# Designing a minibinder for NusB

The target is transcription antitermination factor NusB from Erysipelothrix sp.

Target sequence: MIRQNERENAMIYLYQMLVKAEAKIEDILGDDGLLSDDFSGVIDNVLENIRNYRTLLDQQLIDWTFERLGFIEQAILLLALAEQKVLDTPKSVIIDEAIILSKKFSDEDSYKLVNATLDKVIQ

Starting binder sequence: MTLLDEFLEAAKEFEEKLKKGELTKEDIEEFTKKFNRLLSNGITKEEFIKAAKEYDKLMKYIKQ

Here is the predicted structure of the unmutated complex.
Amino acid sequence: MIRQNERENAMIYLYQMLVKAEAKIEDILGDDGLLSDDFSGVIDNVLENIRNYRTLLDQQLIDWTFERLGFIEQAILLLALAEQKVLDTPKSVIIDEAIILSKKFSDEDSYKLVNATLDKVIQ
Amino acid sequence: MTLLDEFLEAAKEFEEKLKKGELTKEDIEEFTKKFNRLLSNGITKEEFIKAAKEYDKLMKYIKQ
């Protein structure tokens, strides 16, 4: 709850990286787009582990591959995995916050895929 | 007419070509350039949500 804005900004950062946008997060959202120190660390973890995270997610997706997901869905899943690793965020909070992000930023049914995938992947 | 409105109009034209099977690689590149131009202009999160949902929807369709 308190960190929702921080997670949104981190997700948007990952989104622009995944779509290979030329704009940086501060160009997209101005001053509202700044990353907190904690979520800068989460982003660094995604960048360092993205291949491993893609492989892990591919193994758990049903009828889909990670590559075929929308970029918002990709960003939400990567953020969730990295937050678990970097911060002491409980699994239930990670999943609940990922569902909130999905409902706000993605298709109305995307949260089902996000929930099912993270439930299997996060220990 | 705002940059967001221009992008959303371009998205409608892109989708029509996609449905007709007339989409070219150049069409995809031009559409992505319009998206990047929009992102470079300091948009709100509400504007980001609208643009990103539309971009993702169309790119998912192409990936299928």

All structures and effects on binding described here come from a prediction model, not from experiments.

## 1. M1→P

Binder M1 sits in a loop with no lasting target contact. What does M1→P do?

The variant ranks lower, so the starting binder remains the parent sequence, the best so far and the base for further edits. Proline makes no lasting contact either, leaving the drop unexplained.

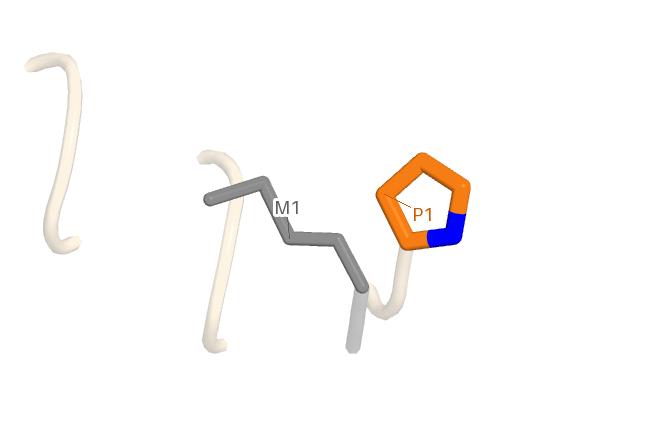
M1→P, with the old side chain gray and the new one orange; target residues, blue in close-ups, are too distant to appear. These views use one predicted model apiece and draw its polar contacts as dashes; only those that persist from model to model count as bonds in the text.

## 2. N36→I

N36, in the binder's second helix, touches target A21. How does N36→I fare?

Predicted affinity rises, and the edit joins the parent sequence. I36 rests against target V19 and I25, which probably suit a nonpolar side chain better than a polar amide.

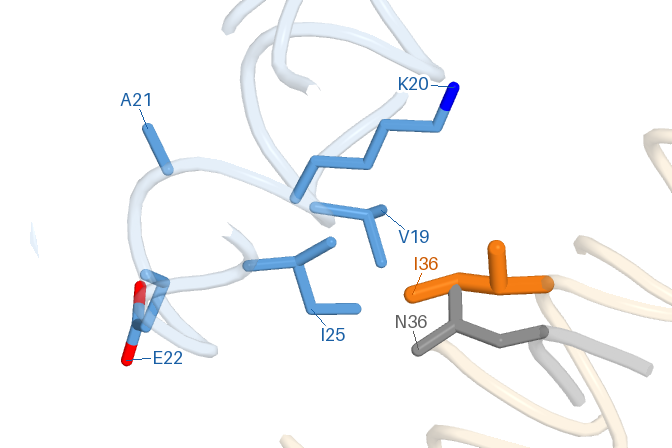
N36→I beside target V19, A21 and I25.

## 3. K45→F, F48→L, Y55→F, K63→R

In the binder's third helix, K45 bonds with target N5, N9 and E8 and touches I12, while F48 meets target I12, Y15, I72 and F105. Binder Y55 touches target V19 and F71, and binder K63 meets target E67 and R68. What if all four change?

Predicted affinity falls sharply. F45 and L48 keep only target I12, F55 retains its partners, and R63 meets target R68, L69 and F71. Lost polar bonds and thinner packing are plausible causes, though no edit is isolated.

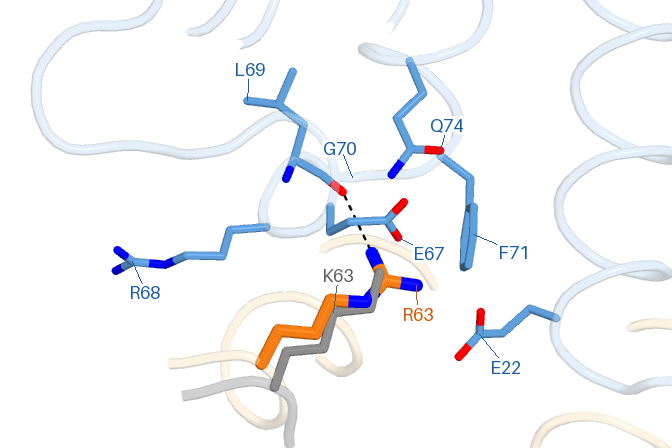
K63→R near target E67, R68, L69 and F71.

## 4. Y55→F

Binder Y55 lies against target V19 and F71. What happens when Y55→F removes just its hydroxyl?

Binding becomes less likely, by the model. F55 keeps both partners, and binder T32 and M59 gain contacts with target A23 and F71 respectively, so the contacts do not explain the decline.

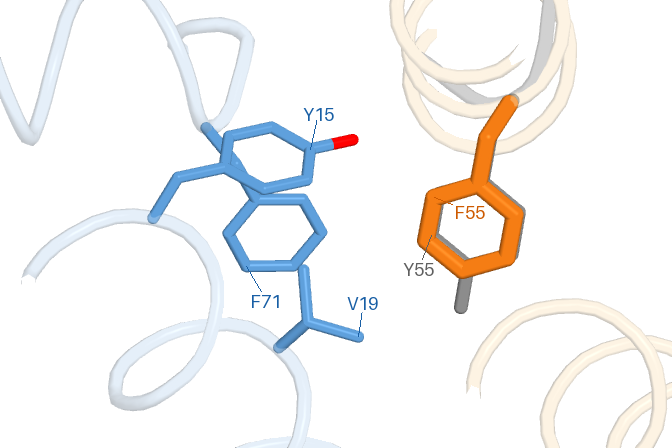
Y55→F beside target Y15, V19 and F71.

## 5. F35→L, L39→V, A52→I, D56→K

Binder F35, A52 and D56 all touch target Y15, which binder L39 grazes. D56 also hydrogen-bonds to Y15 and the target backbone at F71 and I72. How do these four edits fare?

The variant ranks far lower, and the model cannot place it reliably. Lysine cannot accept backbone hydrogen bonds as aspartate does, and isoleucine may crowd position 52, but any of the edits could contribute.

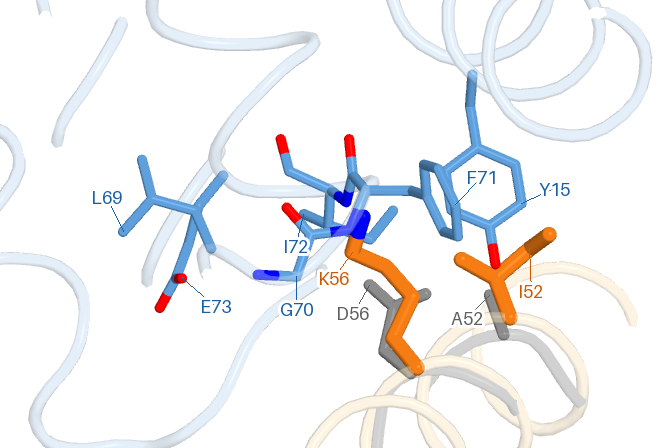
D56→K and A52→I, overlaid on the earlier pose, near target Y15, F71 and I72.

## 6. Y55→Q

The ring of binder Y55 spans target V19 and F71. What follows from Y55→Q?

Predicted affinity falls steeply. Q55 loses both partners and only brushes target Y15, suggesting that this nonpolar patch needs a broad ring.

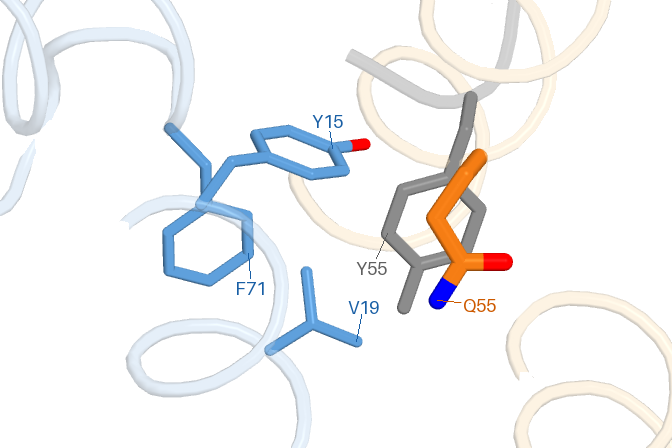
Y55→Q beside target Y15, V19 and F71.

## 7. L39→N, F48→Q, K60→R, K63→E

Binder L39 grazes target Y15 and Q16, and binder F48 sits among four hydrophobic target residues. K60 forms salt bridges with target E73 and D107, while K63 meets target E67 and R68. What comes of editing these together?

By the model, the variant is far less likely to bind, and no dependable pose emerges. Putting polar glutamine into the hydrophobic cluster is one possible cause.

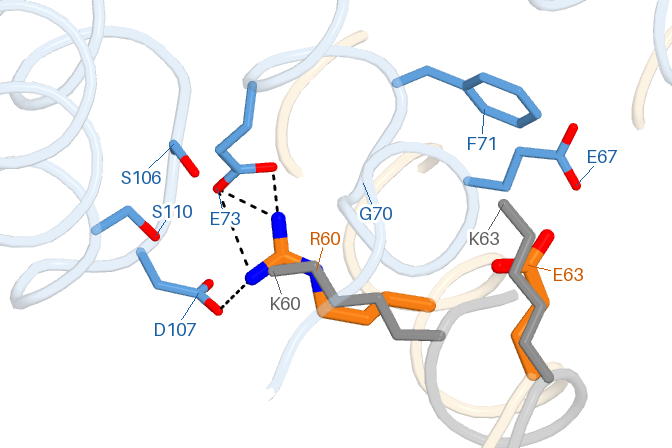
K60→R and K63→E with target E67, E73 and D107.

## 8. E16→K, L23→A, K25→E, Y55→F

Binder E16 (first helix), L23 (a loop) and K25 (second helix) have no stable target partners, while Y55 touches target V19 and F71. Where does this combination rank?

It ranks about level, and the parent sequence stays. The first three positions remain off the interface, and F55 keeps only target F71. Binder M59 gains target F71 while binder F35 loses target V19, changes that may offset each other.

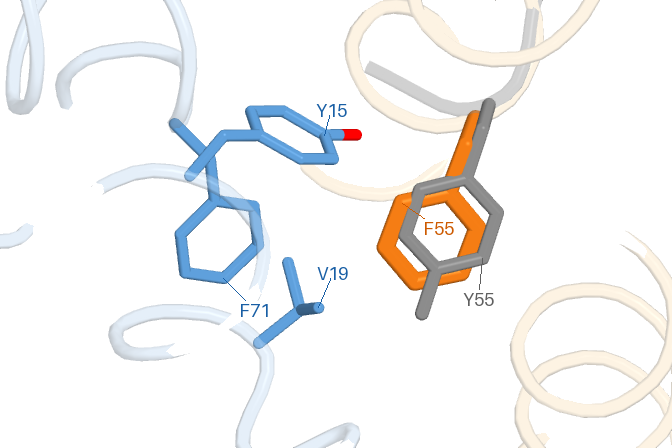
Y55→F with target Y15, V19 and F71.

## 9. D56→N

Binder D56 hydrogen-bonds to target Y15 and the backbone of target F71 and I72. What does the similarly sized but neutral D56→N do?

Predicted affinity falls a long way. N56 holds only Y15, and binder F35, Y55 and K60 each lose a contact. In this parent sequence, the backbone bonds appear to help seat the binder.

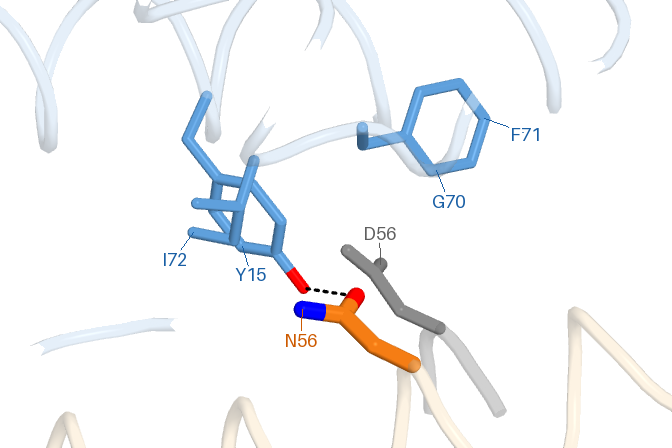
D56→N beside target Y15, G70, F71 and I72.

## 10. K33→A, F35→H, G42→N, Y55→F

Binder K33 (second helix) and G42 (a loop) lack lasting target contacts. F35 touches target Y15 and V19, and Y55 touches target V19 and F71. How does this set fare?

The variant ranks higher, and all four edits enter the parent sequence. H35 hydrogen-bonds to target Y15, which leaves binder D56. F55 keeps both partners, binder L39 and M59 settle against target Y15 and F71 respectively, and A33 and N42 stay uninvolved. Histidine's polar ring may suit the tyrosine hydroxyl, but its contribution is not isolated.

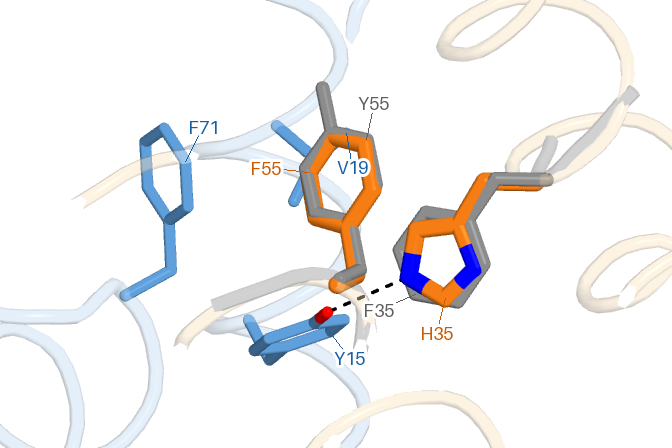
Y55→F and F35→H beside target Y15, V19 and F71.

## 11. D56→N

Binder D56 now touches target G70 and F71 and bonds to the target backbone at F71 and I72. What does D56→N do here?

Predicted affinity holds about steady, and the parent sequence keeps aspartate. This time N56 preserves both backbone bonds and adds hydrogen bonds to target E73 and S106. Keeping those backbone bonds seems to matter more than the charge itself.

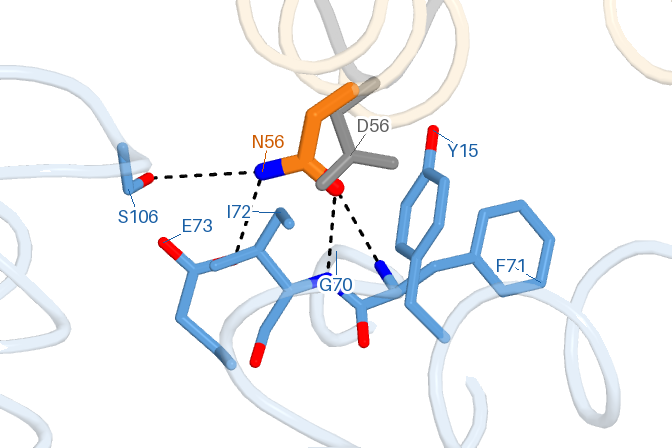
D56→N with target F71, I72, E73 and S106.

## 12. H35→K, L39→K, F48→Y, I49→L

Binder H35, L39 and F48 surround target Y15. F48 also reaches target I12, I72 and F105, and binder I49 touches target K104 and F105. What do these four edits bring?

The variant ranks much lower. K35 loses the hydrogen bond to Y15, and Y48 loses I72 and F105, perhaps because its hydroxyl fits poorly there. A salt bridge from K39 to target D31 and new contacts from L49 to target M11 and I12 apparently cannot compensate.

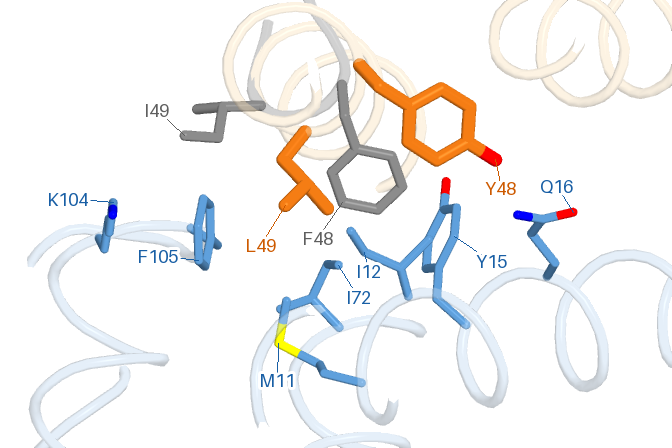
F48→Y and I49→L among target I12, Y15, I72 and F105.

## 13. F48→M, A52→G, D56→E, M59→F

Binder F48 and A52 both touch target Y15 and I72, while binder D56 and M59 meet target F71. How does the model judge these third-helix edits?

It finds binding far less likely and settles on no reliable arrangement. Glycine may loosen the helix, and the longer glutamate may misalign the backbone bonds, but the effects cannot be separated.

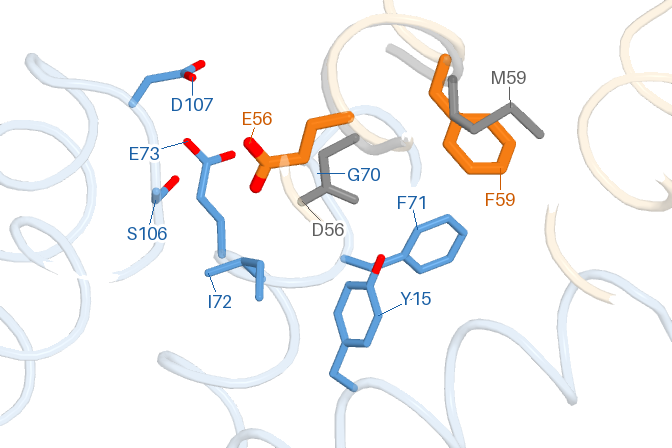
D56→E and M59→F, overlaid on the earlier pose, near target G70, F71 and I72.

## 14. F55→V

Binder F55 rests on target V19 and F71. What happens with the smaller, still nonpolar F55→V?

Predicted affinity falls sharply. V55 reaches only F71, binder M59 loses that same residue, and binder K63 loses its backbone bond to target L69. Valine is probably too short to span the patch.

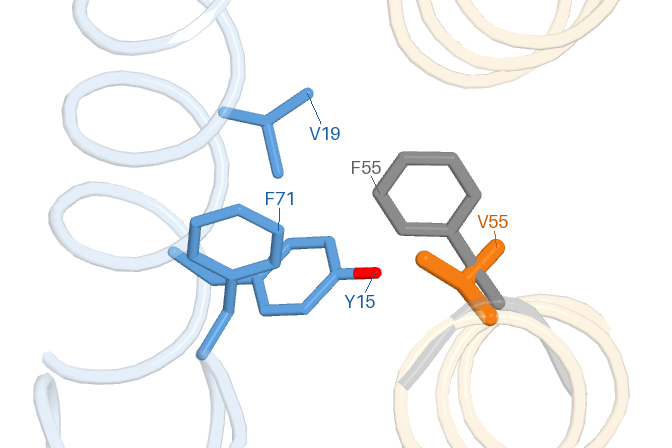
F55→V beside target Y15, V19 and F71.

## 15. L39→K, K45→R, D56→N, Q64→M

Binder L39 touches target Y15 and Q16, and K45 meets target N5, E8, N9 and I12. D56 bonds to the target backbone, and the binder's terminal Q64 to target R68. Where does this variant land?

It ranks lower. K39 and M64 lose touch with the target, R45 keeps only E8 and N9, and binder F48 slips from target I72 and F105. N56 retains the backbone bonds and is tolerated alone in this parent sequence, which points toward the other edits.

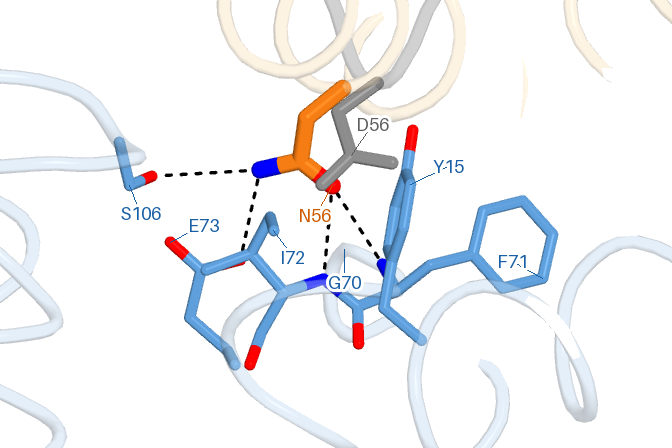
D56→N near target F71, I72, E73 and S106.

## 16. I49→Y, A52→V, F55→S, K63→Y

Binder I49 touches target K104 and F105, A52 meets target Y15 and I72, F55 covers target V19 and F71, and K63 engages target E67 through L69. What results from changing all four?

The variant ranks far lower. The binder shifts position: Y49 keeps its partners, V52 retains only I72, and S55 and Y63 make no lasting contact. Losing the ring at 55 probably contributes, as variants 6 and 14 suggest.

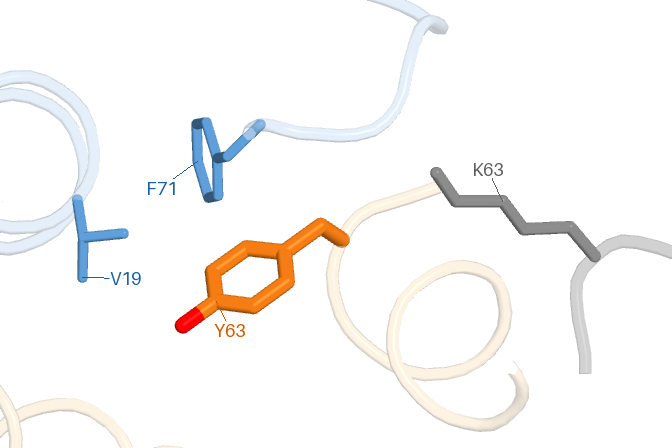
K63→Y, with the old binder overlaid on the new pose and target V19 and F71 drawn.

## What the predictions favor

Variant 10 is the best overall and ranks far above the start, carrying K33→A, F35→H, N36→I, G42→N and Y55→F.

Final sequence: MTLLDEFLEAAKEFEEKLKKGELTKEDIEEFTAKHIRLLSNNITKEEFIKAAKEFDKLMKYIKQ

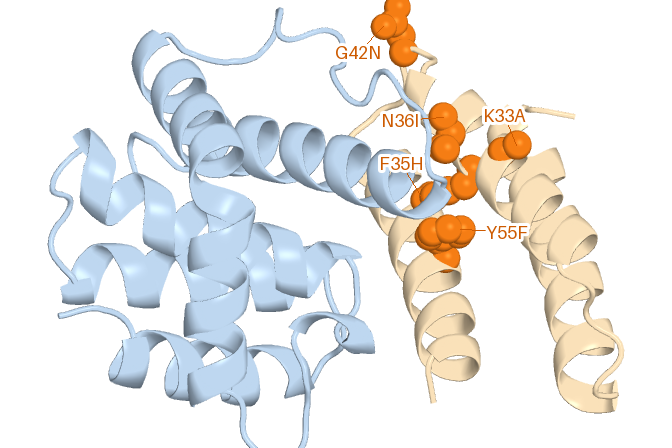
The final complex, with the target pale blue, the binder pale orange and side chains that differ from the start as orange spheres.

The predictions favor a hydrophobic core on the binder's third helix. F48 fills the cluster of target I12, Y15, I72 and F105, flanked by binder I49 and a small A52. Position 55 needs an aromatic ring across target V19 and F71, though phenylalanine shows no advantage of its own over tyrosine. On the second helix, a nonpolar residue at 36 is favored near target V19, and the best design sets H35 and L39 against target Y15.

Polar contacts frame this core. Binder position 56 favors a short hydrogen-bond acceptor facing the backbone of target F71 and I72, with aspartate more dependable than asparagine. Binder K45 pairs with target E8, K60 with target E73 and D107, and K63 with the target backbone at E67 and L69.

The predictions argue most clearly against removing the ring at 55 or breaking the backbone bonds at 56. They also discourage replacing binder L39, F48, A52 or those three lysines, although that evidence comes only from combined edits.